What does this site ask of a binder? The target is a helix-turn-helix transcriptional regulator from Limosilactobacillus mucosae, and the sequence shown may be only one domain of it. Proteins of this class typically bind DNA. The site mixes greasy and aromatic side chains with charged ones, and glycine-containing loops lie alongside. A binder has to cover the greasy part without stranding charges there, and still satisfy the polar groups around it. Every effect on binding described here comes from a computed interface score, and the structures are models too; nothing was measured in a laboratory.

The target's sequence is: MKRARLRQERLERGMSYQDVANELGISSVYVRKIESGDRNPGFVTALRFGNLFGVGAKELFPDIFLQAYDTKRTKKGEKNGKR

The 94-residue minibinder starts as: EEEEEEEEELEEEIARLLAALVQAVPAQYRAAFRSFIREIMSEIERADSEDEIDELMWRLYRYFVRKNGDEAAAKYASVFERLHRVVVPLKAAQ

Co-folded model of the target and the binder:
């Protein structure tokens, strides 16, 4: 549910987790956990998923995209005099 | 001495990559984008983990998507990938 577009694109292409893993240079277990939402990809891996499926990372990882968009936490926290 | 030269090379590459991203946004947003980049890079200097750096890279990418659209921003994925790859070792060297 959380990453439904990611699963959809993989299945429409008839790709296994191993097929995706081979394309991205990561483990098939990691691909599976990324798709299920149990693990987050790093920034670069997320962009590579986008390139593989021809779909923007925003649509593939809406939950991560919103988290990086978490200005509510930043605004409410106020800057602590960062150095 | 060797580390100072490496850091300068990484800093120069970062500057070139960021300049390319600035040139890619519509001209009317370039000054604001430069200001936002300065804020993000300042936050990266303070970051203590790769997770924090990833979050900051996502904030930068989101801004770029907002100004250029998802399709156009995807054309710069390699620039963002390279930027991330340079920023991480520069941070570790400091």
């Amino acid at each position: 549910m959380k990453r439904a577009r990611l699963r959809q694109e993989r299945l429409e292409r008839g790709m296994s987790y191993q097929d995706v893993a081979n394309e991205l240079g990561i483990s098939s277990v990691y691909v599976r956990k990324i798709e299920s939402g149990d693990r987050n990809p790093g920034f670069v891996t997320a962009l590579r998923f986008g390139n593989l499926f021809g779909v923007g990372a925003k649509e593939l990882f809406p939950d991560i995209f919103l988290q990086a968009y978490d200005t509510k936490r930043t605004k409410k926290g106020e800057k602590n005099g960062k150095r | 001495e060797e580390e100072e030269e490496e850091e300068e090379e990484l800093e120069e590459e970062i500057a070139r990559l960021l300049a390319a991203l600035v040139q890619a946004v519509p001209a009317q947003y370039r000054a604001a984008f430069r200001s936002f980049i300065r804020e993000i890079m300042s936050e990266i200097e303070r970051a203590d983990s790769e997770d924090e750096i990833d979050e900051l890279m996502w904030r930068l990418y989101r801004y770029f998507v907002r100004k250029n659209g998802d399709e156009a921003a995807a054309k710069y994925a390699s620039v963002f990938e390279r930027l991330h790859r340079v920023v991480v070792p520069l941070k570790a060297a400091q």

How does the starting design meet the target? In its model, helices 3 and 4 do the work. On helix 3, W58 lies against the target's F43, A46, A57, I64 and F65, while Y61 covers F43, L47 and F65. M57 also touches F43, R62 and V65 touch F65, and the side chain of D54 hydrogen-bonds to the backbone of F43. On helix 4, F80 meets F43, H84 meets F43 and V44, and E81 touches V44 while forming a salt bridge with the target's R48. This design is the first parent sequence, and each round is compared with the parent of its moment.

The first round makes two substitutions on helix 3: D to Y at position 54, where D54 holds the backbone of the target's F43, and Y to H at position 61, where Y61 covers F43, L47 and F65. Is it correct to say that this variant outperforms the parent sequence in binding the target?

Incorrect; it is predicted to underperform, and the parent stays. The model offers no trustworthy placement for either new side chain. A plausible reason is that tyrosine lacks the carboxylate that held F43's backbone, but the two changes cannot be separated.

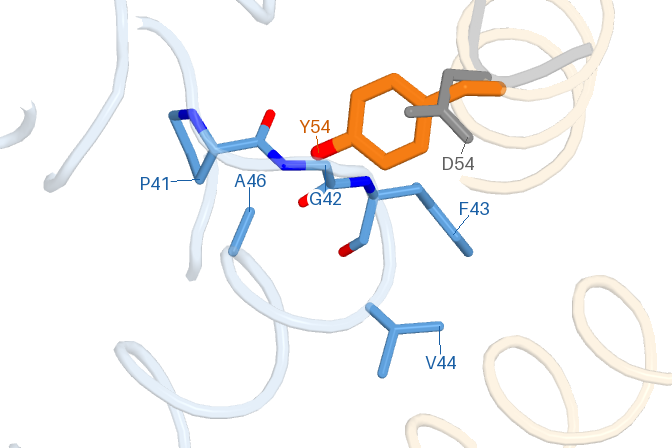
Close-up of D54Y laid onto the earlier design's pose, with the old side chain gray, the new one orange and target residues P41, G42, F43, V44 and A46 blue. The close-ups each come from a single predicted structure, whose polar contacts are dashed; a bond that most other predictions lack is treated as absent in the text.

The next round combines E to Q at position 6 on helix 1, R to E at 46 on helix 2, W to M at 58 and E to I at 81. The first two residues have no lasting contact with the target; W58 covers F43, A46, A57, I64 and F65, and E81 touches V44 and pairs with R48. Working through this panel, would you expect the set to make the binder stick better?

No, predicted binding stays roughly where it was, and the parent is kept. The new side chains cannot be placed with confidence, so the contacts do not explain the result. Gains and losses may be cancelling, but nothing here shows it.

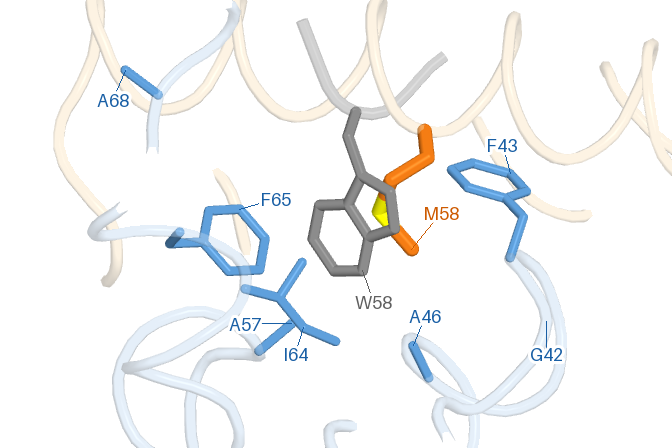
Close-up of W58M with target residues G42, F43, A46, A57, I64, F65 and A68.

Now helix 4 changes twice: S to N at position 78, where the serine has no steady contact, and E to L at 81, where the glutamate touches the target's V44 and forms the salt bridge with R48. Is this variant a stronger binder?

Yes, far stronger by prediction, and both substitutions are carried into a new parent sequence. N78 now hydrogen-bonds to the target's N51, L81 rests against V44, L47 and R48, and F80 also reaches L47. Leucine probably suits the greasy V44 and L47 better than a charged glutamate does, even at the cost of the salt bridge. How much each substitution contributes is not known.

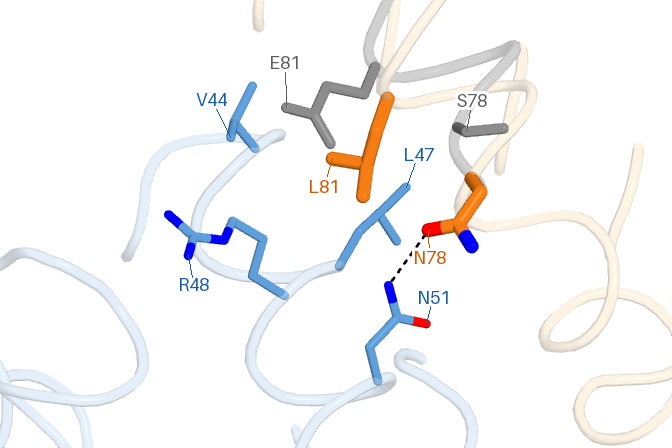
Close-up of E81L and S78N with target residues V44, L47, R48 and N51.

Compare that parent with a variant carrying R to N at position 66, a helix 3 residue with no steady target contact, and N to H at 78, the residue hydrogen-bonded to the target's N51. Which binds the target more tightly?

The parent does, according to the prediction, so it remains. Neither N66 nor H78 makes a steady contact. The lost hydrogen bond to N51 is the likeliest reason, though the round does not test it alone.

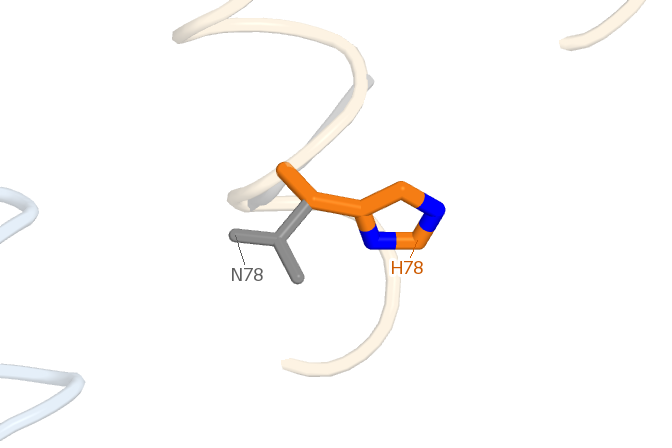
Close-up of N78H with the old binder laid onto the new pose; no target residue is close enough to be drawn.

Four substitutions arrive together next: D to W at position 54, M to Y at 57, R to L at 62 and H to Y at 84. In the parent, D54 holds F43's backbone, M57 touches F43, R62 lies on F65 and A68, and H84 meets F43 and V44. Is this set likely to be harmful to binding?

Yes, likely very harmful: the variant is predicted to be far worse, and the parent is unchanged. None of the four can be placed reliably. Tryptophan at 54 is much larger than aspartate and has no carboxylate, which may contribute, but blame cannot be assigned to one position.

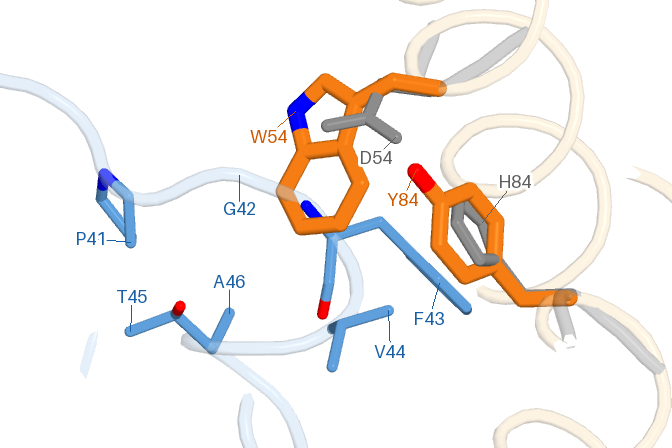
Close-up of D54W and H84Y laid onto the earlier design's pose, with target residues P41, G42, F43, V44, T45 and A46.

A single substitution follows, L to I at position 81, where the leucine lies on the target's V44, L47 and R48. Would you be so kind as to say whether this variant binds more tightly or more loosely than the parent sequence?

More tightly, by prediction, and I81 enters the new parent beside N78. Since nothing else changes, the gain belongs to this substitution. The contacts do not explain it, however: I81 keeps V44 and L47 but leaves R48, and the binder's R85 now lies near that arginine, a pairing of like charges that should not help.

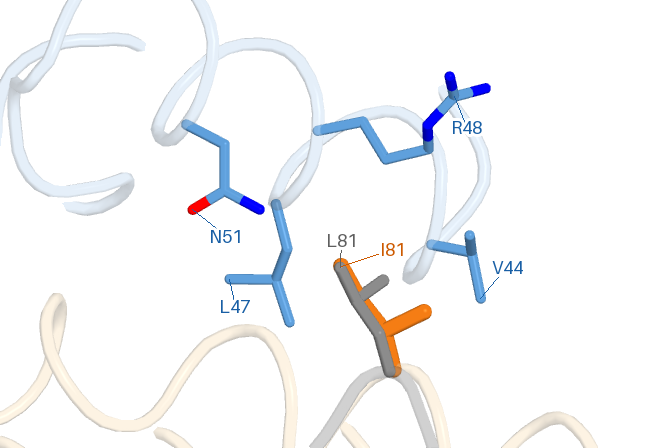
Close-up of L81I with target residues V44, L47, R48 and N51.

The following round changes M to I at position 57, W to M at 58, R to Y at 62 and H to W at 84. The old residues touch F43 (M57), F43, A46, I64 and F65 (W58), F65 (R62), and F43 with V44 (H84). Is it correct to say that this variant outperforms the parent?

Incorrect; it is expected to bind far worse, and the parent holds. No new side chain has a dependable position. Methionine lacks tryptophan's broad aromatic surface, which may matter against F43 and F65, yet W58M also appeared in the earlier round that came out even, so the four changes must share the blame.

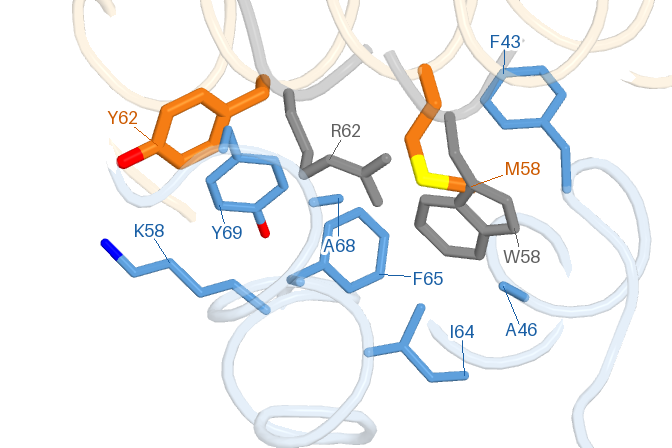
Close-up of W58M and R62Y with target residues F43, A46, K58, I64, F65, A68 and Y69.

What of W to Y at position 58, against the same F43, A46, I64 and F65, together with R to Y at 66, which has no steady contact? A view on this one would be welcome: does the pair make the binder stick better?

No, it makes predicted binding far worse, and the parent stays. Y58 still reaches all four target residues and adds a hydrogen bond to the backbone of P41, while Y66 touches nothing steadily and V65 loses F65. The likely weakness is tyrosine's smaller aromatic surface, with a polar hydroxyl, in a greasy setting.

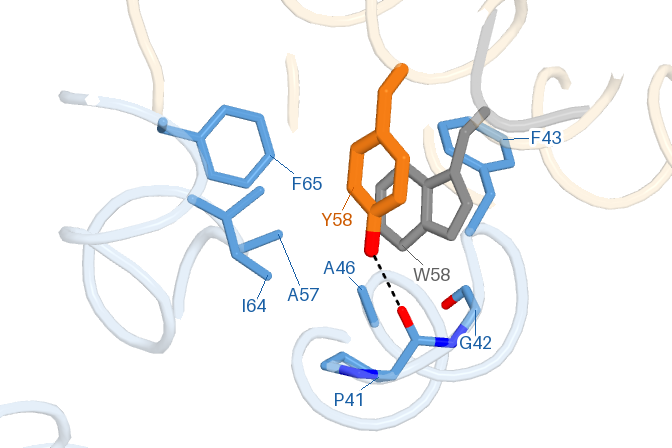
Close-up of W58Y with target residues P41, G42, F43, A46, A57, I64 and F65.

Position 66 is next changed alone, from R to H, on the part of helix 3 where the arginine makes no steady contact. Is the variant a stronger binder?

No, it is predicted to bind about as well, and the parent is retained. H66 makes no steady contact either, which fits a side chain that sits outside the working interface.

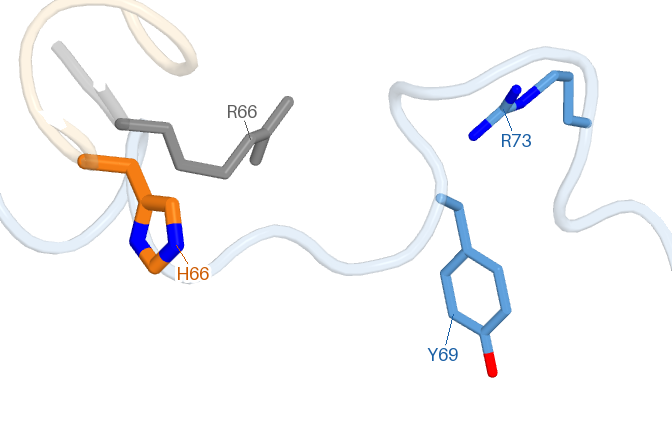
Close-up of R66H with target residues Y69 and R73.

Consider D to E at position 54, where the aspartate touches F43 and hydrogen-bonds to its backbone, joined with I to V at 81, where the isoleucine covers V44 and L47. Which binds more tightly, this variant or the parent?

The parent does, by a large predicted margin, and it stays. E54 keeps both of the old interactions, but V81 touches L47 and R48 and no longer V44. Valine's smaller greasy side chain may be part of the cause, though the contacts hardly account for so large a drop.

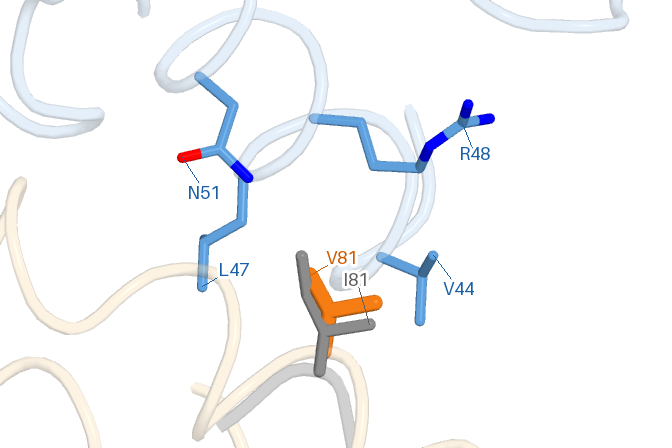
Close-up of I81V with target residues V44, L47, R48 and N51.

Another group of four brings F to Y at position 36, D to N at 54, D to N at 70 and F to D at 80. F36 on helix 2 has no steady contact, and D54 holds F43's backbone. D70, on helix 4, touches G56 and K58 and hydrogen-bonds to the backbone of K58 and E59, while F80 lies on F43 and L47. Is this likely to be harmful?

Yes, likely severely harmful: predicted binding is far worse, and the parent remains. The new side chains have no reliable placement. A charged aspartate facing F43 and L47 in place of a phenylalanine is a plausible culprit, but the round does not isolate it.

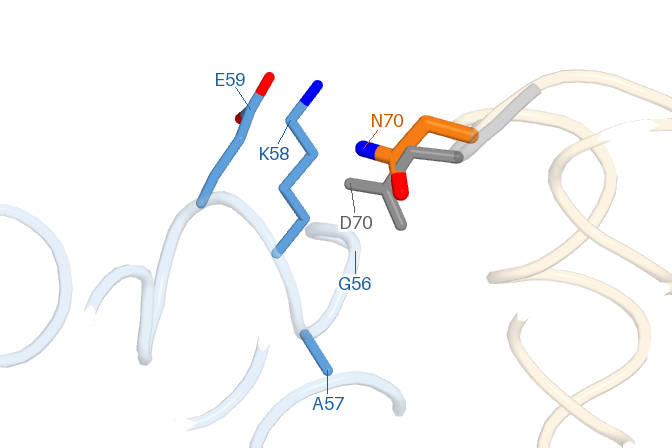
Close-up of D70N with target residues G56, A57, K58 and E59.

Two greasy positions now change: Y to I at 61, where the tyrosine meets F43, L47 and F65, and I to V at 81, where the isoleucine meets V44 and L47. Could you kindly say whether this binds more tightly or more loosely than the parent?

Far more loosely, unfortunately, in the prediction, so the parent is kept. Neither new residue is placed with confidence. Isoleucine is greasy but not aromatic, so it may be a poor stand-in for tyrosine beside two phenylalanines; the share due to V81 is unknown.

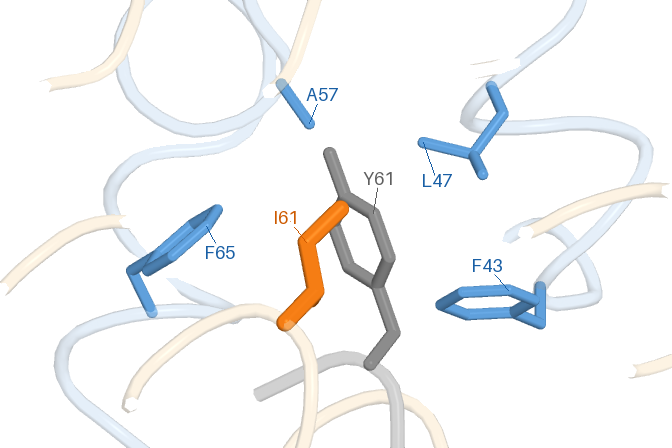
Close-up of Y61I with target residues F43, L47, A57 and F65.

Leucine then replaces two residues: D to L at position 54, which hydrogen-bonds to F43's backbone, and F to L at 80, which covers F43 and L47. Is it correct to say that this variant outperforms the parent sequence?

Incorrect; it is predicted to underperform by a wide margin, and the parent continues. The model cannot settle either leucine. Leucine's side chain cannot form the hydrogen bond that D54 makes, a probable loss, although the change at 80 may matter as much.

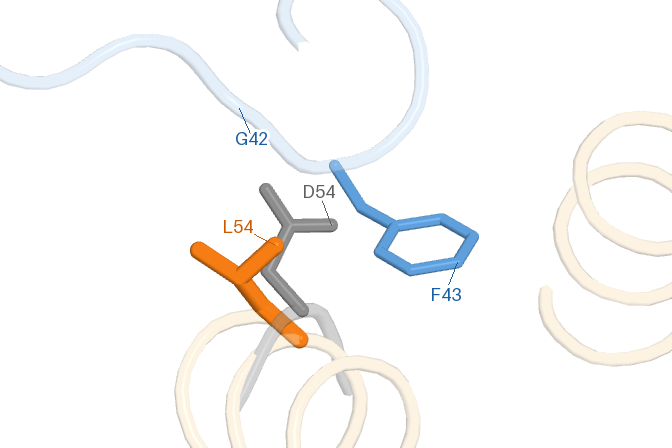
Close-up of D54L with target residues G42 and F43.

Position 66 returns alone, this time R to W, again starting from a residue without steady target contact. Would this substitution make the binder stick better?

No, predicted binding stays roughly level, and the parent is unchanged. Even a large aromatic side chain finds no steady partner here, consistent with a position that points away from the useful contacts.

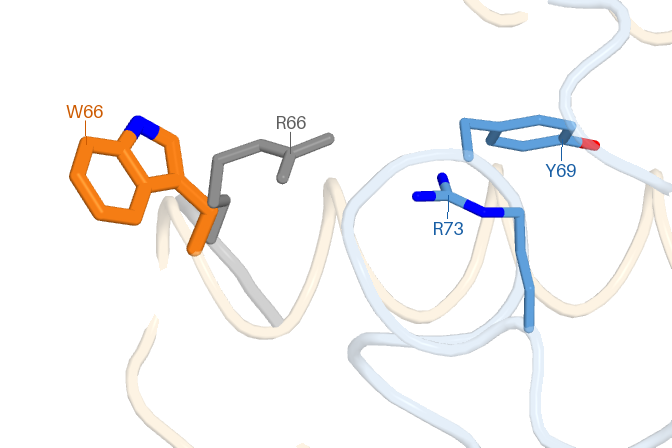
Close-up of R66W with target residues Y69 and R73.

Helix 4 next takes four substitutions: A to L at position 74, where the alanine only grazes N51 and G56; H to Y at 84, where the histidine meets F43 and V44; and V to I at 87 and P to A at 89, both without steady contact. Is this variant a stronger binder?

Yes, stronger by prediction, and all four substitutions join the parent sequence. L74 now lies against the target's G50, G54 and V55, Y84 keeps F43 and V44, and D54 also touches G42; positions 87 and 89 still make no steady contact. The larger, greasy leucine probably fills space that alanine left open, but the gain belongs to the set.

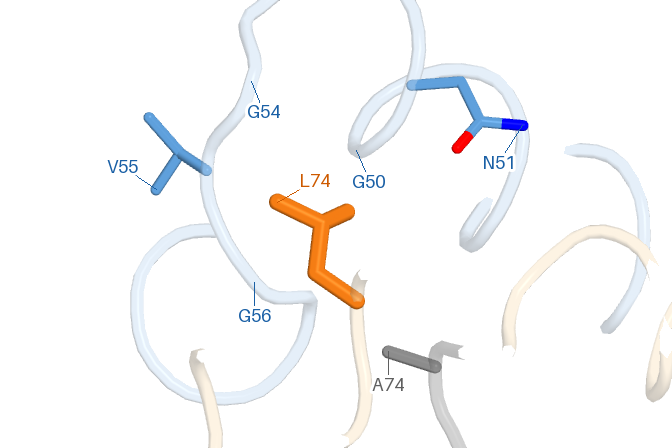
Close-up of A74L with target residues G50, N51, G54, V55 and G56.

Against this parent comes D to Y at position 51, which has no steady contact, with D to T at 54, where the aspartate touches G42 and F43 and hydrogen-bonds to F43's backbone. Which binds the target more tightly?

The parent does, in the model's estimate, and it stays. Y51 finds no steady contact, T54 only skims F43, and A77 loses its contact with L47. Losing the hydrogen bond at 54 is the likely reason, though Y51 cannot be ruled out.

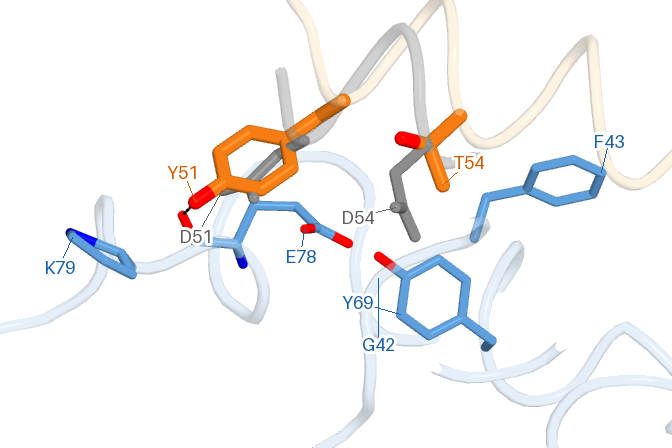
Close-up of D54T and D51Y with target residues G42, F43, Y69, E78 and K79.

What if W becomes R at position 58, with nothing else altered, where the tryptophan covers F43, A46, A57, I64 and F65? Is that likely to be harmful to binding?

Yes, likely harmful: predicted binding is worse, and the parent is kept. The binder shifts on the target. R58 holds F43, I64 and F65 but loses A46 and A57; Y61 gains A57 and V65 gains K58, while D54 loses G42 and its hydrogen bond, and R62 leaves F65. A charged, non-aromatic side chain is probably a poor fit for this greasy pocket.

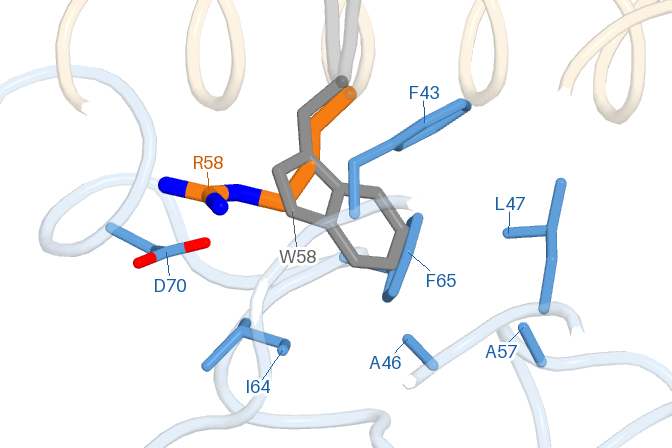
Close-up of W58R with target residues F43, A46, L47, A57, I64, F65 and D70.

Which design stands as the overall best? It is the parent carrying A74L, S78N, E81I, H84Y, V87I and P89A relative to the start, and it is predicted to bind far better than the starting design, through a confidently modelled interface: EEEEEEEEELEEEIARLLAALVQAVPAQYRAAFRSFIREIMSEIERADSEDEIDELMWRLYRYFVRKNGDEAALKYANVFIRLYRVIVALKAAQ

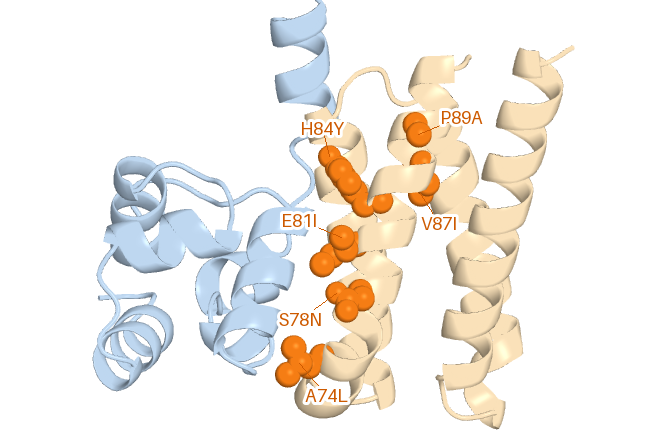
The whole final complex, with the target pale blue, the binder pale orange and the side chains that differ from the start shown as orange spheres.

So what does this target want from a binder? The predictions favor a greasy, aromatic core on helix 3 facing F43, L47, I64 and F65. Tryptophan at 58 is the best supported part of it: arginine alone weakens predicted binding, tyrosine fell far behind in a pair, and methionine came out even once and far worse once, both times in company. Tyrosine at 61 and phenylalanine at 80 also look worth keeping, since every replacement sat in a losing round, though never alone.

At 54, the predictions favor aspartate, whose side chain reaches F43's backbone. Tyrosine, tryptophan, glutamate, asparagine, leucine and threonine all appeared in losing rounds, always with other changes; glutamate even kept the contacts, so the hydrogen bond is not the whole story.

On helix 4, position 81 wants a greasy side chain against V44 and L47. Isoleucine beats leucine in a clean comparison, while valine appeared only in rounds that fell far behind. Asparagine at 78, bonded to N51, and leucine at 74, by the glycines and V55, both belong to winning sets, as does tyrosine at 84, which also appeared in a losing one. D70, near K58, is best left alone on present evidence, which is a single crowded round.

What should be avoided? Chiefly, charge in the greasy core and the loss of aromatic surface there. Effort at 66 is also poorly spent, since histidine and tryptophan each leave predicted binding level. All of this describes what the predictions favor; whether any of these designs really binds remains unknown.